# Reshaping a nanobody against a sea cucumber V-set domain

The target was an immunoglobulin V-set domain-containing protein from Holothuria leucospilota, and the binder a 120-residue nanobody. All structures and binding effects described here were computed, and none was measured.

Target sequence: MCEHRQYLELGKSGIISCSFQEGFFGVFWFNTTNYRSEEPILHFTQSSKTGVGYTSGEYDVLENGSLVIINVTFQHETSFTVAYFQSQRDAALYYDVKVVVLGR

Starting nanobody: QVQLQESGGGLVQAGGSLRLSCAASGSLDDVDAVGWYRQAPGKEREQVAGILSFGYPLYADSVKGRFTISRDNDTVYLQMNSLKPEDTAVYYCAAEIFRRGDNPEDKTYWGQGTQVTVSS

The two are predicted to dock like this:
């Protein structure tokens, strides 16, 4: 479960918070709602972190599956999508989160 | 609507290989995943592999390292190596649309299945 609108502060580390059940298989984060034709910025499966958004240092992920934006800029004022898998045998759940950046 | 046709099943000796194909009659651009499922007599249908719309593959523990799923446009393949008698089952292709947020229903389109028989 992710709140559909979240507020992050410019120039600080920010968290897009979600509440997923403990022991989930994985999450895949996108910095777009057009997830079917895009690569995820971050893959988090079974505690393994991968993806260009992670290796570049722009993003991280918490153990609970929430996305970390290391340094919030106005470029992060967009909609993100997370694909959440409780198990690899279950259908995913998709959540959209609109980020609003504060500091103007 | 997506219609799916499996091919490539058959009889093979243990240790052998088969390649299954799943051809879609419609576009797969609007599905969230394509999966391969199998059902042996007297057992429940189980997912053995899946490929997400963004190319991420998923495998059951029982087939990791032996099976490889791939997608080329509207055809999805399952390469099955080092086959064992326990892999004997009807294999089904499925195209899946996952629910979003609180209440959209999942939608699954199933193929007719193809028999794989692995003799010892």
């Amino acid at each position: 479960m992710c709140e559909h609108r979240q507020y992050l502060e410019l120039g600080k580390s920010g968290i897009i918070s979600c509440s997923f059940q403990e022991g989930f298989f994985g999450v895949f984060w996108f910095n777009t709602t057009n997830y079917r034709s895009e690569e995820p910025i971050l893959h988090f499966t079974q505690s393994s972190k991968t993806g260009v958004g992670y290796t570049s240092g722009e993003y991280d992920v918490l153990e609970n599956g929430s996305l970390v934006i290391i340094n919030v800029t106005f470029q992060h004022e967009t909609s993100f999508t997370v694909a959440y898998f409780q198990s690899q045998r279950d259908a995913a759940l998709y959540y959209d989160v609109k980020v609003v950046v504060l500091g103007r | 609507q997506v219609q799916l046709q499996e091919s490539g099943g058959g009889l093979v000796q243990a240790g052998g290989s088969l390649r299954l194909s799943c051809a879609a009659s419609g576009s797969l651009d609007d599905v969230d995943a394509v999966g391969w499922y199998r059902q042996a007599p007297g057992k429940e249908r189980e997912q053995v592999a899946g490929i997400l719309s963004f190319g991420y593959p998923l495998y059951a523990d029982s087939v990791k390292g032996r099976f490889t799923i791939s997608r080329d446009n509207d055809t999805v393949y399952l390469q099955m190596n080092s086959l064992k008698p326990e892999d004997t089952a009807v294999y089904y292709c499925a195209a899946e649309i996952f629910r979003r947020g609180d209440n959209p229903e999942d939608k699954t389109y199933w193929g007719q299945g193809t028999q794989v028989t692995v003799s010892s």

Residues are numbered sequentially along each chain, without an antibody numbering scheme.

The starting design used all three binding loops. In CDR1, Asp30 and Asp32 engaged the target's Tyr35–Arg36 loop. In CDR2, Leu52, Phe54, Tyr56 and Leu58 covered an aromatic patch formed by target Phe25, Phe28, Phe30 and Phe85. CDR3 ran alongside target Ala91 to Asp96, pairing backbones with Tyr94. Each round modified the working design, meaning the best nanobody so far, and was judged against it.

## Round 1: Asp32→Arg

Asp32 hydrogen-bonded to target Tyr35 and formed a salt bridge with target Arg36. Replacing it worsened predicted binding, and the starting design stayed. The variant could not be placed reliably, probably because two positive charges now faced each other.

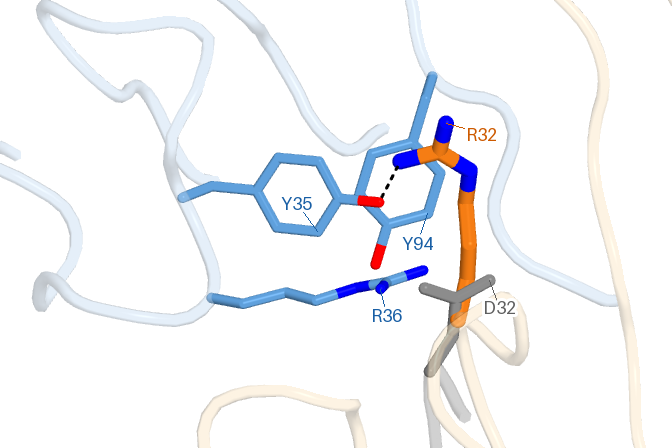
Asp32→Arg near target Tyr35, Arg36 and Tyr94, with the old side chain gray, the new one orange and target residues blue. These views use one predicted model apiece and draw its polar contacts as dashes; the text follows the consensus of the predictions, so the two can differ.

## Round 2: Leu52→Tyr + Phe54→Trp + Arg99→Gly

Leu52 rested against target Phe85, and Phe54 against target Phe28, Phe30 and Pro40. Arg99 touched target Leu93 and paired backbones with Tyr94. Predicted binding after these replacements was stronger, and this became the working design.

Tyr52 kept Phe85 and reached target Ala92, hydrogen-bonding to its backbone. Trp54 extended its coverage to target Ala83, Phe85 and Tyr94. Gly99 made no lasting contact, and binder Asp30 and Gly101 lost backbone hydrogen bonds. Better filling of the aromatic patch plausibly outweighed the losses, though no replacement was tested alone.

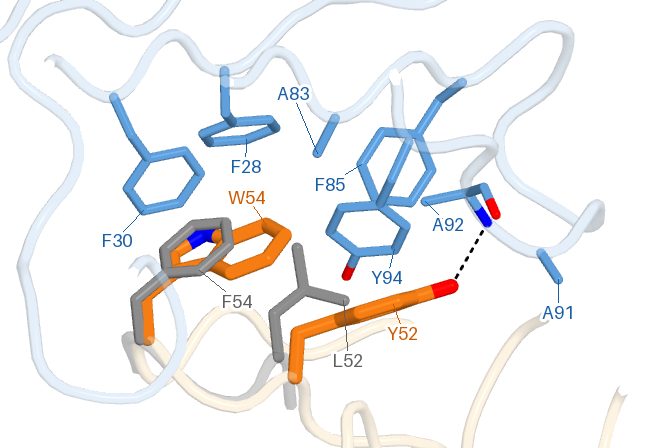
Leu52→Tyr and Phe54→Trp among target Phe28, Phe30, Phe85, Ala92 and Tyr94.

## Round 3: Asp29→Ile

Asp29 only grazed target Arg36. The predicted result was a neutral change, and it was not kept. Ile29 was equally peripheral, which may explain the tolerance, although binder Asp30 regained its hydrogen bond to Arg36.

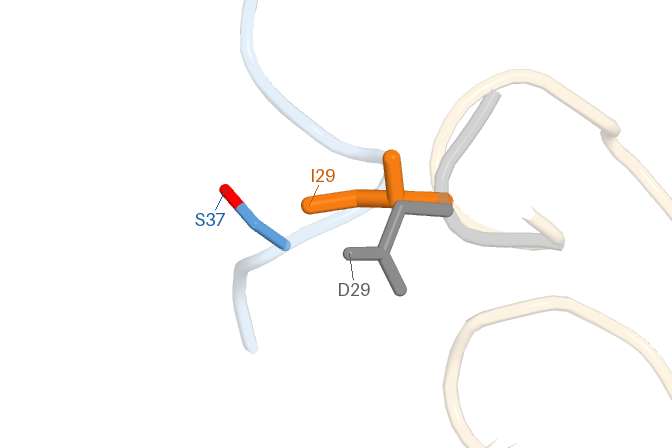
Asp29→Ile near target Ser37.

## Round 4: Asp30→Gln + Tyr52→Pro + Trp54→Ile

Asp30 lay at the edge of target Arg36, while Tyr52 and Trp54 covered the aromatic patch. Modelled binding moved sharply downward, and the variant was dropped. No dependable pose emerged. Losing both large rings was a likely cause, and proline may also have distorted CDR2.

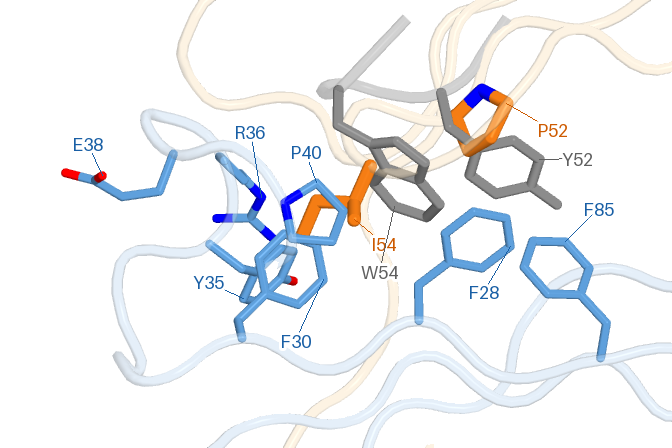
Tyr52→Pro and Trp54→Ile, laid onto the earlier design's pose, near target Phe28, Phe30, Pro40 and Phe85.

## Round 5: Val31→Tyr

Val31 brushed target Arg36. With tyrosine there, predicted binding improved, and the replacement was carried forward.

Tyr31 itself touched Arg36 just as lightly. Elsewhere, binder Asp30 and Gly101 recovered backbone hydrogen bonds to target Arg36 and Tyr94, respectively, and binder Arg100 settled against target Tyr35. The benefit may have been indirect, through loop positioning.

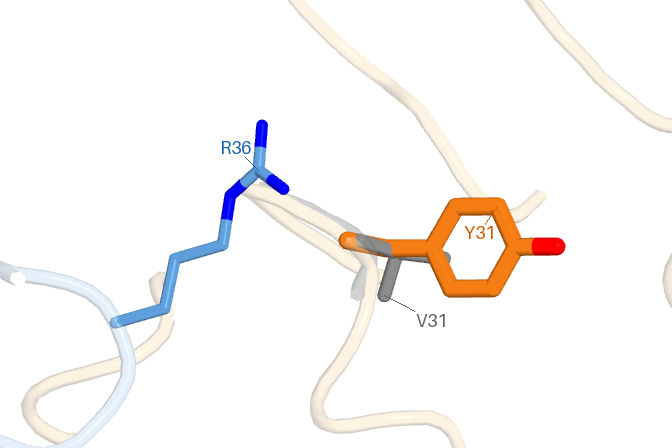
Val31→Tyr beside target Arg36.

## Round 6: Tyr56→Pro + Ile97→Met

Tyr56 lay against target Phe25 and Phe28, and Ile97 skimmed target Arg36. Computed binding was much weaker, so neither replacement was kept. The complex had no trustworthy pose. Proline removed a ring and restricted the backbone, making it the likelier culprit, but the effects were not separated.

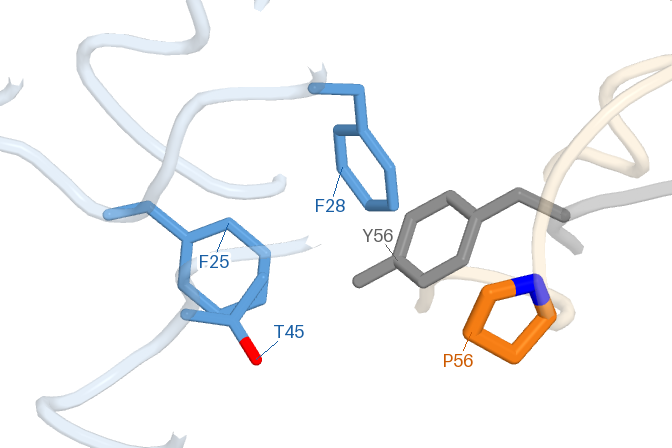
Tyr56→Pro near target Phe25, Phe28 and Thr45.

## Round 7: Leu58→Arg + Phe98→Asp

Leu58 by now made only glancing contact with target Gln88, while Phe98 leaned on target Ala91 and Tyr94. The prediction was a large improvement, and the pair entered the working design.

Arg58 hydrogen-bonded to the backbone of target Gln88, Arg89 and Asp90. Asp98 bonded to the backbone of target Ala92 and stayed against Tyr94. Binder Gly99 also paired backbones with Tyr94, though binder Arg100 lost its packing against target Tyr35 and Tyr94. This loop's exposed backbone apparently suited polar partners better than hydrophobic ones.

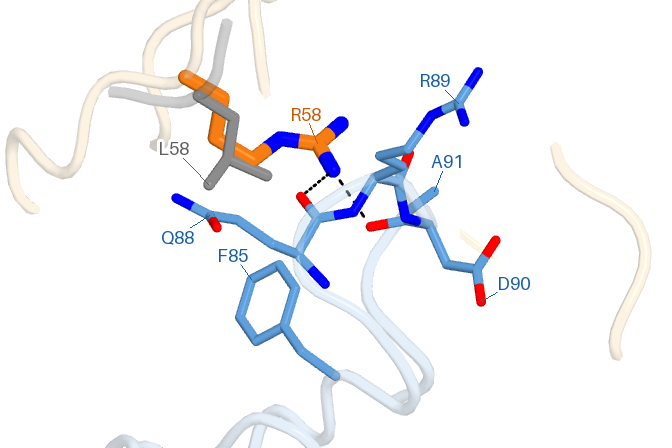
Leu58→Arg beside target Phe85, Gln88, Arg89, Asp90 and Ala91.

## Round 8: Asp30→Trp + Tyr31→Trp

Asp30 made a backbone hydrogen bond to target Arg36, which Tyr31 touched lightly. Per the model, binding fell steeply, and the working design stood. Both contacts survived, and binder Arg100 regained contact with target Tyr94, so the contacts did not explain the drop.

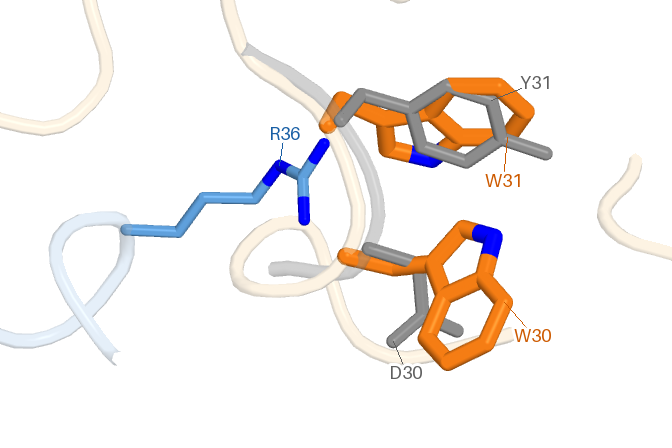
Asp30→Trp and Tyr31→Trp beside target Arg36.

## Round 9: Asp32→Glu + Arg58→Ser + Asp106→Glu

Asp32 engaged target Tyr35, Arg36 and Tyr94, Arg58 held the target's Gln88–Asp90 backbone, and Asp106 grazed target Ala91 and Ala92. Predicted binding worsened greatly, and the set was discarded.

Glu32 preserved its predecessor's contacts and Glu106 remained marginal, but Ser58 merely brushed Gln88. Serine was probably too short to reach the loop backbone, and new hydrogen bonds from binder Ser53 and Asp98 did not compensate.

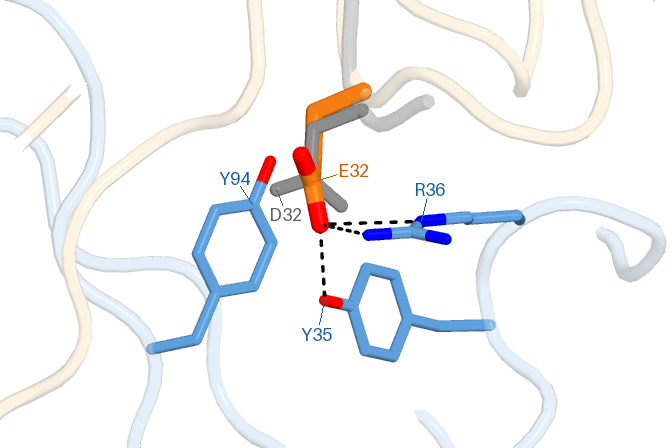
Asp32→Glu among target Tyr35, Arg36 and Tyr94.

## Round 10: Trp54→Phe + Asp98→Phe + Arg100→Ser

Trp54 filled the aromatic patch, Asp98 bonded to target Ala92, and Arg100 hydrogen-bonded to target Tyr35 and formed a salt bridge with Asp96. Expected binding was far weaker, and nothing was retained.

The pose became uncertain. Both phenylalanines had been compatible with the starting pose, which cast suspicion on Ser100, but all three replacements may have contributed.

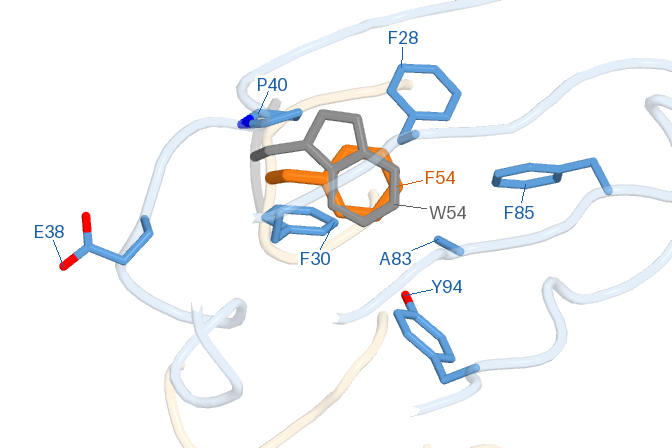
Trp54→Phe among target Phe28, Phe30, Pro40, Ala83, Phe85 and Tyr94.

## Round 11: Asp98→Thr

Asp98 bonded to the backbone of target Ala92 and rested against Tyr94. The computed outcome was a setback, so aspartate stayed.

Thr98 kept the packing but lost the hydrogen bond. Binder Arg58 and Gly99 also lost bonds to target Arg89 and Tyr94, respectively. The carboxylate seemed to help align the neighboring contacts as well as making its own.

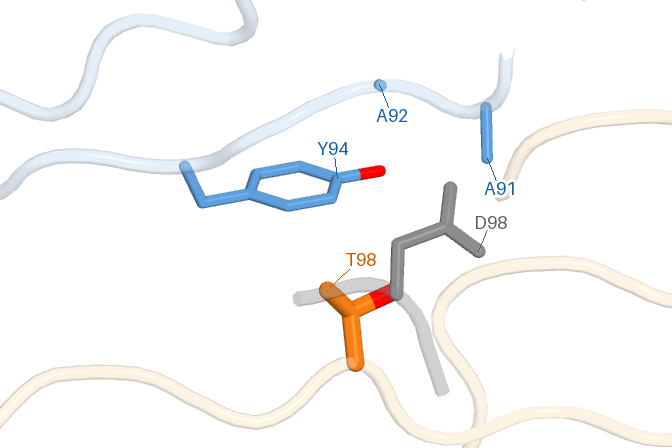
Asp98→Thr beside target Ala91, Ala92 and Tyr94.

## Round 12: Trp54→Leu

Trp54 touched target Phe28, Phe30, Pro40, Ala83, Phe85 and Tyr94. Modelled binding moved far downward with leucine, which was rejected. No reliable pose remained. This single replacement suggested that hydrophobicity was not enough, and that the patch needed a broad, flat ring.

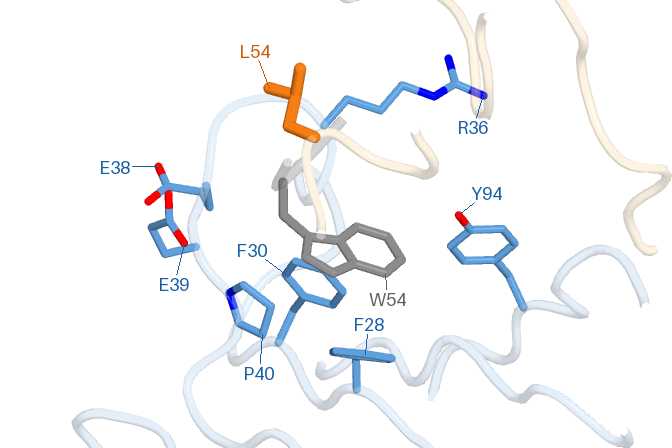
Trp54→Leu, laid onto the earlier design's pose, near target Phe28, Phe30, Pro40 and Tyr94.

## Round 13: Ile97→Leu + Pro104→Ala

Ile97 skimmed target Arg36, and Pro104 skimmed target Leu93. Predicted binding worsened, and both were left as they were.

The new residues were similarly marginal, while binder Tyr56 lost target Phe85 and binder Arg100 gained target Tyr94. A shift in CDR3 shape was possible, but the contacts offered no clear explanation.

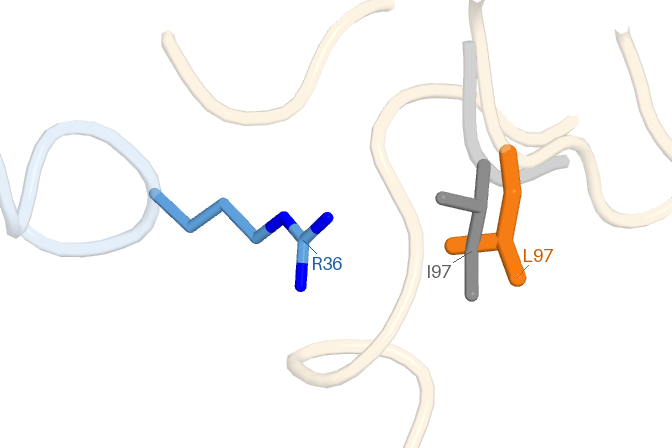
Ile97→Leu near target Arg36.

## Round 14: Trp54→Val + Arg58→Gln

Trp54 spanned the aromatic patch, and Arg58 bonded to the target's Gln88–Asp90 backbone. Binding was predicted to be much weaker, and the pair was dropped. The variant had no convincing pose, presumably because valine left the patch underfilled, with the shorter, uncharged glutamine perhaps adding to the loss.

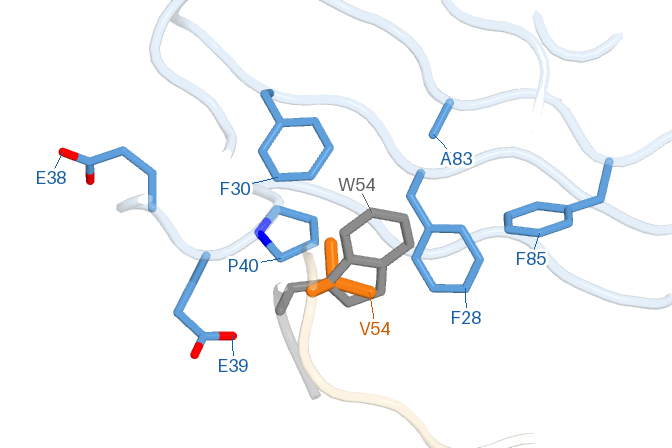
Trp54→Val, laid onto the earlier design's pose, near target Phe28, Phe30, Pro40, Ala83 and Phe85.

## Round 15: Tyr52→Val

Tyr52 lay against target Phe85 and Ala92 and hydrogen-bonded to the latter's backbone. The prediction was a major setback, so tyrosine remained.

Val52 only grazed target Phe85 and Tyr94, and binder Asp32, Trp54 and Arg58 all lost some contact. Tyrosine's ring and hydroxyl probably steadied the surrounding interface.

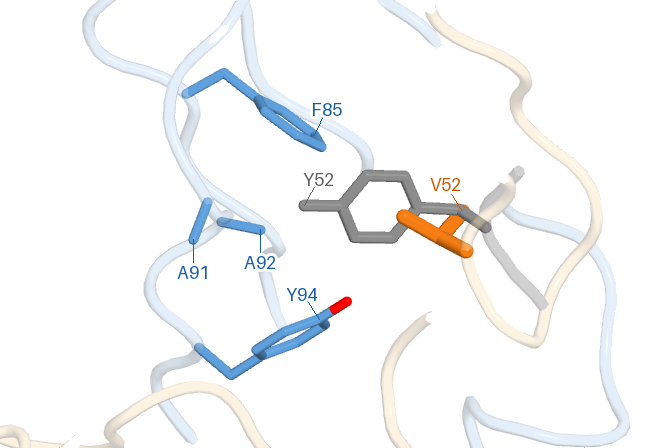
Tyr52→Val beside target Phe85, Ala91, Ala92 and Tyr94.

## Round 16: Tyr31→Phe + Tyr56→Leu + Gly101→Ala

Tyr31 brushed target Arg36, Tyr56 rested on target Phe28 and Phe85, and Gly101 paired backbones with target Tyr94. Computed binding declined sharply, and the variant was set aside. All those contacts persisted, and Ala101 added one with target Tyr95, leaving the decline unexplained.

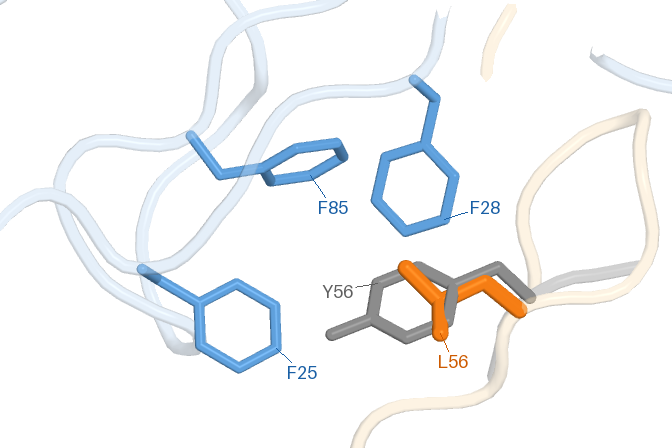
Tyr56→Leu near target Phe25, Phe28 and Phe85.

## The resulting design

The best design came from round 7 and carried Val31→Tyr + Leu52→Tyr + Phe54→Trp + Leu58→Arg + Phe98→Asp + Arg99→Gly. Its interface was modelled with confidence, and its predicted binding was far better than at the start.

Final nanobody: QVQLQESGGGLVQAGGSLRLSCAASGSLDDYDAVGWYRQAPGKEREQVAGIYSWGYPRYADSVKGRFTISRDNDTVYLQMNSLKPEDTAVYYCAAEIDGRGDNPEDKTYWGQGTQVTVSS

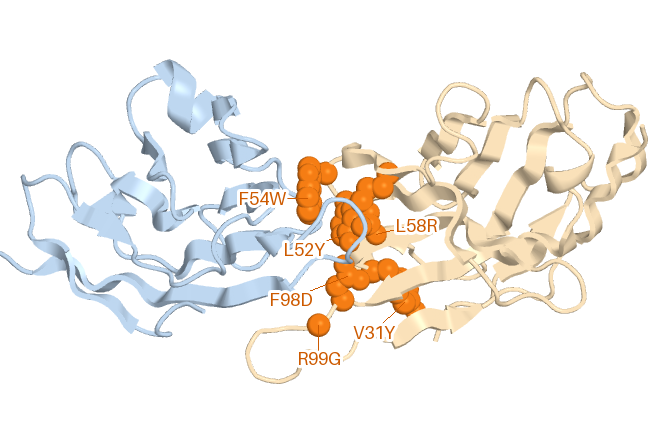
The whole final complex, with the target pale blue, the binder pale orange and side chains differing from the start as orange spheres.

## What this target wants

The predictions favored large aromatics in the binder's CDR2: Trp54 across the patch around target Phe28, Phe30 and Phe85, and Tyr52 reaching from Phe85 to the Ala92 backbone. Tyr56 completed that cover, though it was never tested alone.

Around this core, they favored polar partners. Binder Asp32 complemented target Arg36, the long Arg58 reached the target's Gln88–Asp90 backbone, and Asp98 bonded to target Ala92. Binder Arg100 met target Asp96, flanked by glycines that paired backbones with target Tyr94. Tyr31 helped despite little direct contact.

The predictions disfavored smaller aliphatic residues at binder positions 52 and 54, arginine at 32 and threonine at 98. Combinations that shortened Arg58 or Arg100, put proline in CDR2 or placed tryptophans at 30 and 31 also fared badly.